# Designing a minibinder against ApaG

The starting design is a 66-residue minibinder, mostly helical with a short strand, and it has no reliable placement on its target, the protein ApaG from Shewanella sp. All structures and binding outcomes described here come from computation, not from measurement.

Target sequence: MSALDDSIRVEVKTEYIEQQSSPEDQKYLFSYTITIINLGEQAAKLETRHWIITDANGKISEVQGAGVVGETPTIPPNTAYQYTSGTVLDTPLGIMYGTYGMVSESGEHFKATIKPFRLALPGLLH

Starting binder sequence: MTLEEFIESMDDERKEAFREHFFGFESWEDMKNSKKGRAFLQELLEPEYRPKYLSLEDALRALGLQ

In silico complex, binder last:
Amino acid sequence: MSALDDSIRVEVKTEYIEQQSSPEDQKYLFSYTITIINLGEQAAKLETRHWIITDANGKISEVQGAGVVGETPTIPPNTAYQYTSGTVLDTPLGIMYGTYGMVSESGEHFKATIKPFRLALPGLLH
Amino acid sequence: MTLEEFIESMDDERKEAFREHFFGFESWEDMKNSKKGRAFLQELLEPEYRPKYLSLEDALRALGLQ
């Protein structure tokens, strides 16, 4: 783990999208809003993403791809980049985690870690 | 902008990035033609959810971390 790994802080907010979900069809739509905060001294470009998604049945899905929401943003020091994306689960509860592949302004490749977060219907976790 | 205008504005690279980004859709055509995919794309058109840069101060305020 390079020192650059600690320079990027990732924050997540999630939302269950009730009107677009179909519990009777076992389809639960969630959005997640990601805020990627660059606390380091160099600009960093987000090049790739890697997600692991686990539902309540133990089904594991893996997503890898270039960029986020069609972009490969360069995030300057003391700046954040925020975007919203989503996923559909077969269950009303799931867990996501992963990494972003980043490259610093000096050309060094590193990963920003997204700590596990829950996707859940309101009230399910109370 | 309307959802149709948003959909029509995408190039092939961006379409595939969105499909790959949204687990649960087998193709862009499936995503843009399904009720769930279209609802999700429509939500992304809301100013709150559009990709944007924030200063550190604004990011912390938006997250309640001041």

Each step alters the working design, the best binder so far, and is judged against it. Substitutions are always in the binder, and residues of ApaG are marked as the target's.

## 1. p.Glu20Ala

The substitution p.Glu20Ala is computed to be unfavorable and is dropped. It removes a negative charge from helix 2, but neither version docks convincingly, so contacts cannot explain the result.

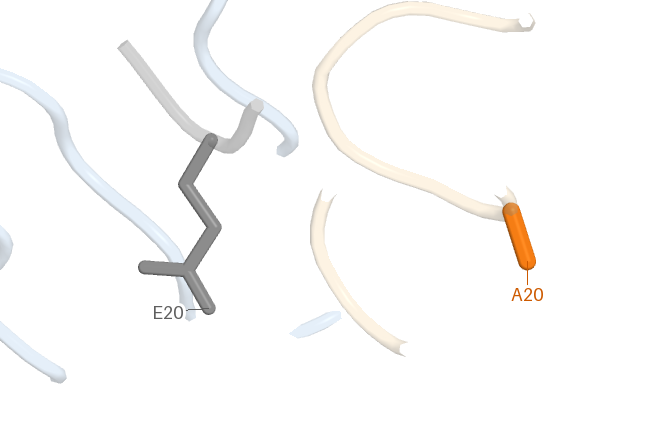
The p.Glu20Ala site, with the old binder overlaid on the new placement: the old side chain is gray and the new one orange, while target residues, otherwise blue, are too distant to appear. These views use one predicted model apiece and draw its polar contacts as dashes; a bond that most other predictions lack is treated as absent in the text.

## 2. p.Lys52Arg

With p.Lys52Arg, the prediction is essentially unchanged. The binder's strand keeps its positive charge and the placement remains uncertain. The starting design stays.

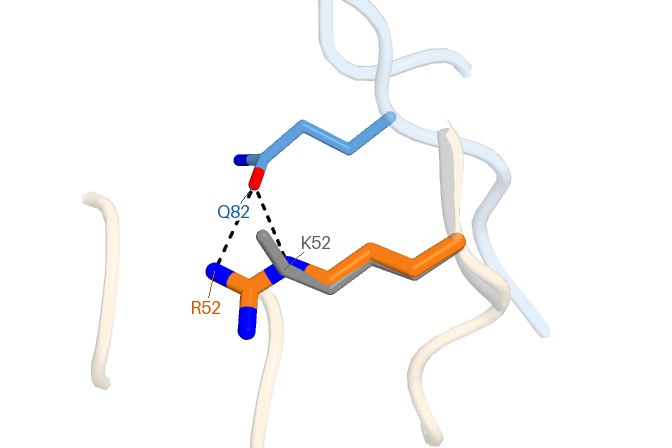
The p.Lys52Arg site beside target Gln82.

## 3. p.Phe22Ser/p.Phe40Tyr

The pair p.Phe22Ser/p.Phe40Tyr comes out about level and is not kept. A loop loses an aromatic ring and helix 4 gains a hydroxyl. Without a settled interface, the tie says little about either position.

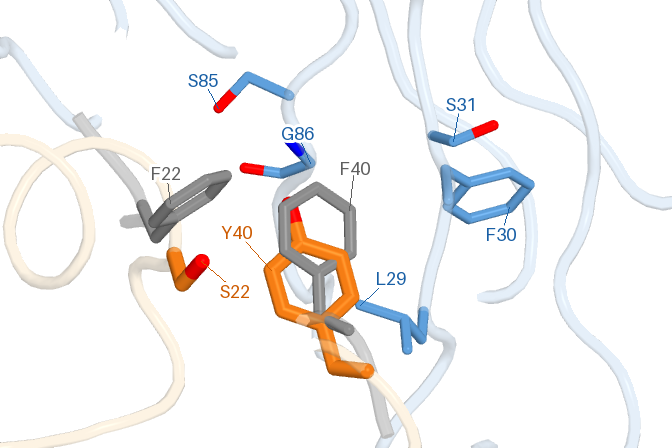
The p.Phe22Ser/p.Phe40Tyr sites with target Leu29, Ser31, Ser85 and Gly86.

## 4. p.Lys35Leu/p.Phe40Asp/p.Tyr53Phe

Together, p.Lys35Leu/p.Phe40Asp/p.Tyr53Phe come out behind in the prediction and are discarded. Helix 4 becomes more negative and the strand loses a hydroxyl, but there is still no trustworthy complex from which to assign a cause.

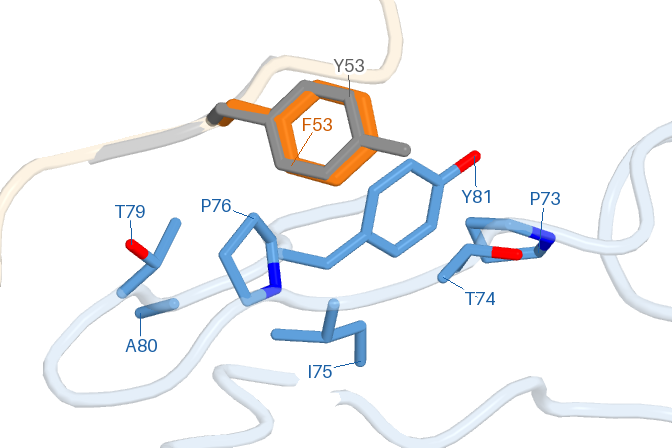
The p.Tyr53Phe site near target Thr74, Pro76, Thr79 and Tyr81.

## 5. p.Glu43Lys/p.Lys52Arg

The combination p.Glu43Lys/p.Lys52Arg is computed to be favorable and becomes the working design. The binder now takes a defined position. Lys43, in helix 4, forms a salt bridge with target Glu15, while Arg52 pairs backbone to backbone with target Gln82 and also makes another hydrogen bond to it.

Since Arg52 alone made no difference in step 2, Lys43 appears decisive, by itself or together with the arginine. Reversing the charge plausibly turns repulsion from target Glu15 into attraction.

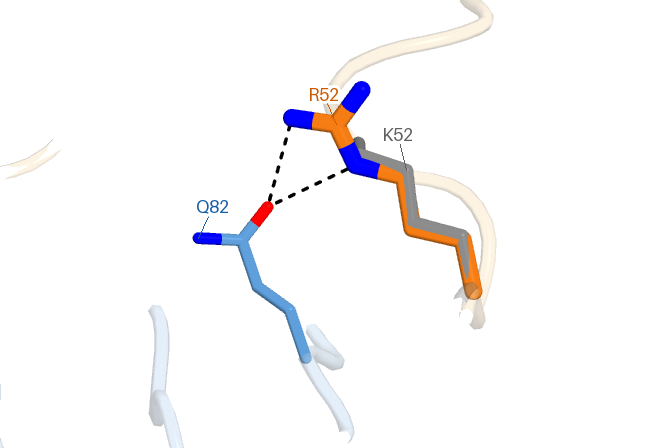
The p.Lys52Arg substitution shown with target Gln82.

## 6. p.His21Asp

In the prediction, p.His21Asp comes out far ahead, and it is carried forward. The histidine in helix 2 lay against target Arg49, Val68 and Ser85, with hydrogen bonds to target Arg49 and the Val69 backbone. Aspartate makes a salt bridge with target Arg49, a hydrogen bond to target Ser85 and a backbone hydrogen bond to target Thr87.

Nearby, binder Ala17 gains contacts with target Arg49 and Val69, although binder Phe40 leaves target Ser31. A compact carboxylate probably suits this site because it both complements the arginine's charge and accepts a hydrogen bond from the serine.

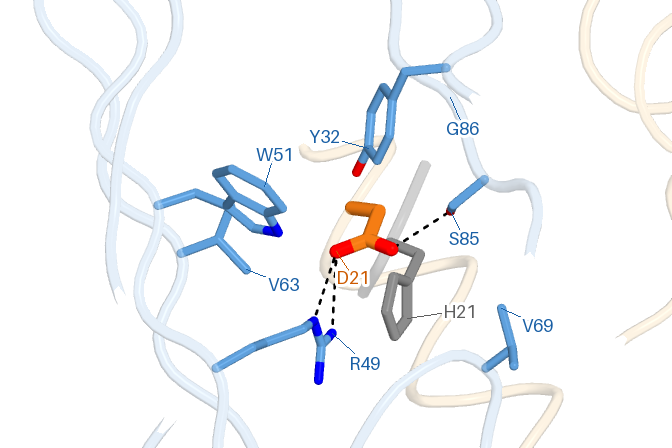
The p.His21Asp site among target Tyr32, Arg49, Val69 and Ser85.

## 7. p.Arg14Val/p.Tyr49Leu/p.Arg50Leu

The set p.Arg14Val/p.Tyr49Leu/p.Arg50Leu is computed to be unfavorable and is set aside. In helix 2, Arg14 rested on target Val69, which valine only grazes. In the loop, position 49 still meets target Thr84, and position 50 remains marginal. Elsewhere, binder Lys36 loses its salt bridge with target Asp25. That loss, or the removal of two positive charges, may matter, but the substitutions cannot be separated.

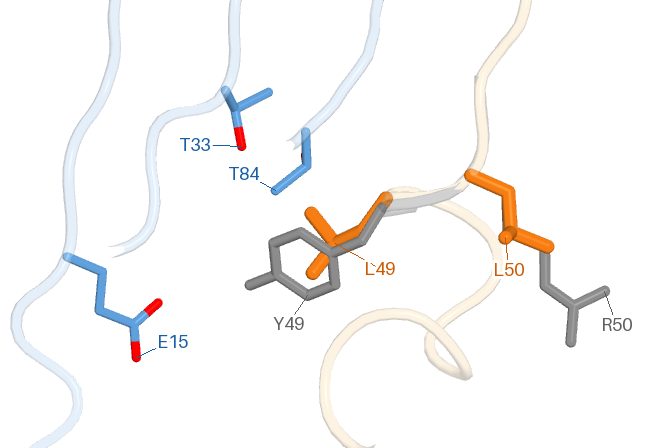
The p.Tyr49Leu/p.Arg50Leu sites with target Glu15, Thr33 and Thr84.

## 8. p.Phe22Ser

On its own, p.Phe22Ser falls far behind in the prediction, so phenylalanine stays. This loop residue spreads across target Leu29, Gly86, Thr87 and Val88, whereas serine offers only a hydrogen bond to the target's Gly86 backbone. That bond apparently cannot replace the nonpolar surface buried by the ring. The same substitution may have gone unnoticed in step 3 because there was no defined interface to damage.

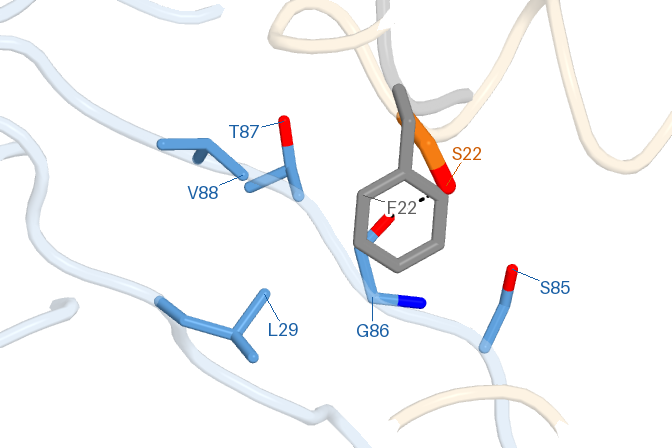
The p.Phe22Ser site with target Leu29 and Ser85 through Val88.

## 9. p.Arg14Gln/p.Phe18Tyr/p.Tyr53Pro

The triple p.Arg14Gln/p.Phe18Tyr/p.Tyr53Pro comes out ahead in the prediction and is adopted. Each altered position actually loses contact. Gln14 only brushes target Val69, and Tyr18 keeps target Val69 but gives up Ser85. Tyr53 lay along target Thr74, Pro76, Thr79 and Tyr81, while proline scarcely reaches target Ala80 and Tyr81.

The gains lie elsewhere: binder Phe40, Pro51 and Leu54 settle against target Ser31, Glu71 and Ala80, respectively, although binder Leu44 and Leu56 each lose a contact. The binder may be seated better overall, but no single substitution can take the credit.

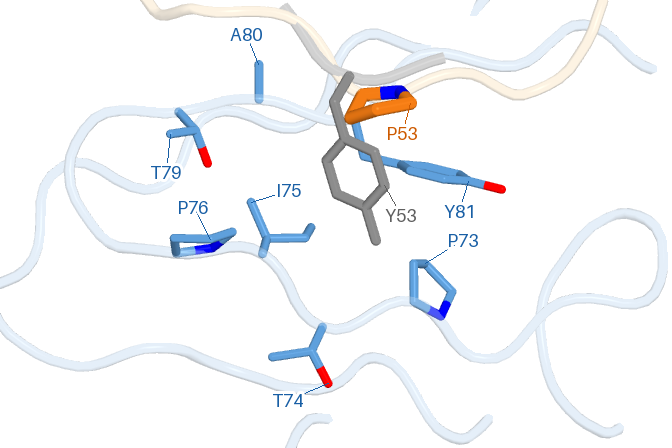
The p.Tyr53Pro site near target Thr74, Pro76, Ala80 and Tyr81.

## 10. p.Tyr18Asn

The change p.Tyr18Asn is computed to be strongly unfavorable and is rejected. Tyrosine leans from helix 2 onto target Val69; with asparagine, the binder can no longer be placed reliably. Both phenylalanine and tyrosine support a defined complex, which suggests that the valine needs the cover of a broad nonpolar face.

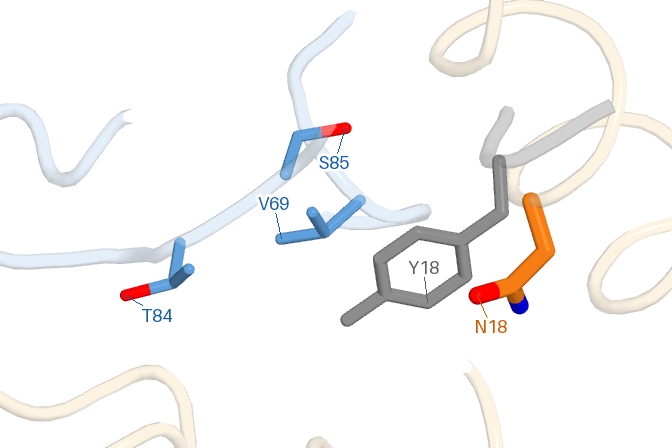
The p.Tyr18Asn site with target Val69, Thr84 and Ser85.

## 11. p.Tyr49Asn

The prediction hardly moves with p.Tyr49Asn, and the working design keeps tyrosine. Asparagine preserves the loop's contact with target Thr84 and adds a hydrogen bond to it. The ring seems dispensable here, and the new bond may merely replace one to water.

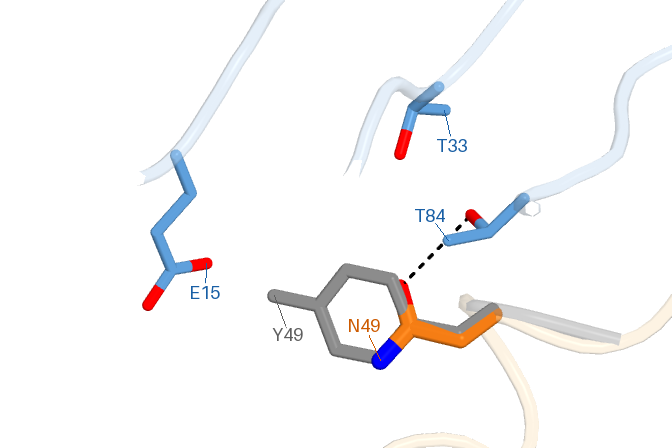
The p.Tyr49Asn site with target Glu15, Thr33 and Thr84.

## 12. p.Asp21Ser

With p.Asp21Ser, the design comes out far behind in the prediction, so aspartate remains. Serine still hydrogen-bonds to target Ser85, but the salt bridge with target Arg49 disappears. Binder Ala17 also loses its bond to that arginine, and binder Phe22 slips off target Leu29 and Thr87. Histidine and serine both make hydrogen bonds here and both trail aspartate badly, pointing to the negative charge as the likely advantage.

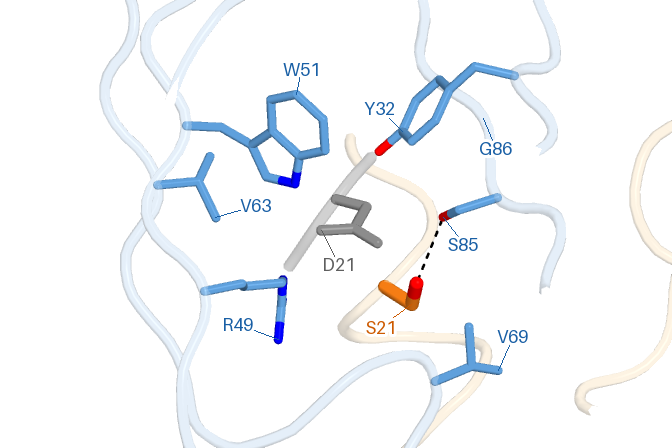
The p.Asp21Ser site among target Tyr32, Arg49, Val69 and Ser85.

## 13. p.Glu20His/p.Lys35Asn

The pair p.Glu20His/p.Lys35Asn is computed to be roughly neutral and is not adopted. Glu20 formed a salt bridge with target Arg49; histidine hydrogen-bonds to it instead and rests against target Val63. Position 35, in helix 4, only skims the target either way. Charge seems less important at binder position 20 than at 21, though the setback with alanine in step 1 tentatively favors a larger, polar side chain.

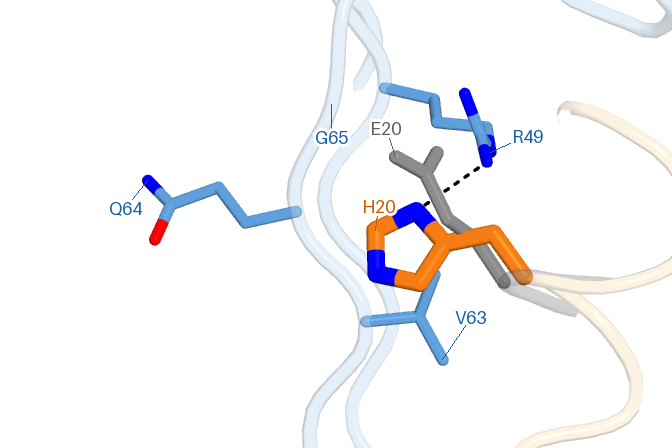
The p.Glu20His site beside target Arg49 and Val63.

## 14. p.Ala17Ile/p.Phe40His/p.Leu63Asn

Combining p.Ala17Ile/p.Phe40His/p.Leu63Asn is computed to be highly unfavorable, and none is retained. The binder loses its defined placement. Previously, Ala17 in helix 2 sat against target Val69, Phe40 in helix 4 covered target Ser31, Thr84 and Ser85, and Leu63 in helix 5 met target Glu11 and Thr35. Crowding by isoleucine or poorer packing by either polar replacement could be responsible.

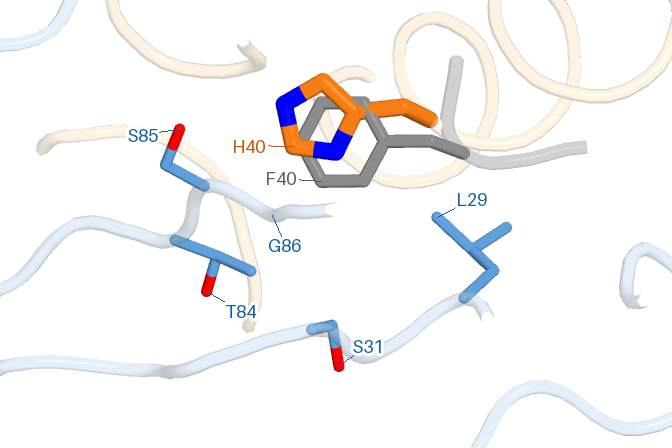
The p.Phe40His site with target Leu29, Ser31, Thr84 and Ser85.

## 15. p.Phe23Ala

The substitution p.Phe23Ala comes out about even, leaving the working design unchanged. The loop's ring lay on target Ile53 and Ser61, while alanine makes only glancing contacts. New contacts from binder Asp21 and Lys35 may compensate, or this patch may simply contribute less than the one under binder Phe22.

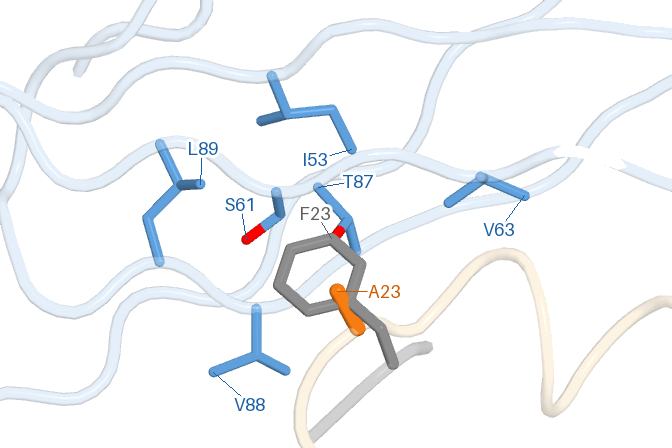
The p.Phe23Ala site with target Ile53, Ser61, Thr87 and Val88.

## The resulting design and what ApaG asks of a binder

The best design is that of step 9, which comes out far ahead of the start in the prediction and has a confidently modelled interface. It carries p.Arg14Gln/p.Phe18Tyr/p.His21Asp/p.Glu43Lys/p.Lys52Arg/p.Tyr53Pro.

Final binder sequence: MTLEEFIESMDDEQKEAYREDFFGFESWEDMKNSKKGRAFLQKLLEPEYRPRPLSLEDALRALGLQ

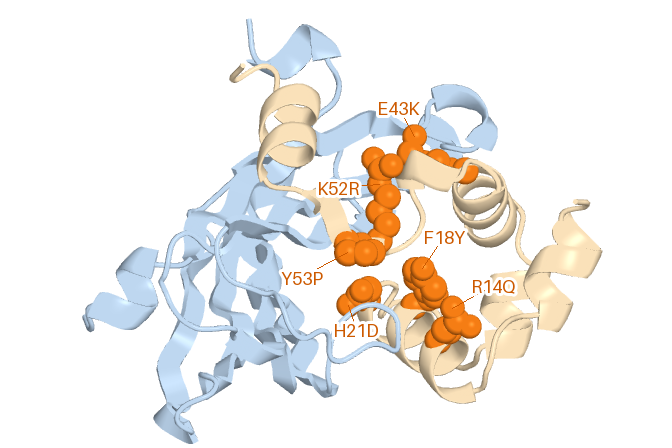
The whole final complex, with the target pale blue, the binder pale orange and side chains that differ from the start as orange spheres.

The predictions most clearly favor three binder features: aspartate at 21 facing target Arg49 and Ser85, an aromatic ring at 18 over target Val69, and phenylalanine at 22 across target Leu29 and Gly86 through Val88. They also favor lysine at 43 opposite target Glu15, tested only alongside Arg52.

In the model, binder Arg52 and Leu54 pair their backbones with target Gln82 and Ala80. Keeping binder Ala17 small and Phe40 and Leu63 nonpolar looks prudent, although none was varied alone. Binder positions 23 and 49 tolerate smaller side chains, and 20 and 35 appear to accept other polar ones.

The changes to avoid, according to the predictions, are removing the charge at binder position 21, replacing the rings at 18 or 22 with small polar groups, and probably placing an acid opposite target Glu15.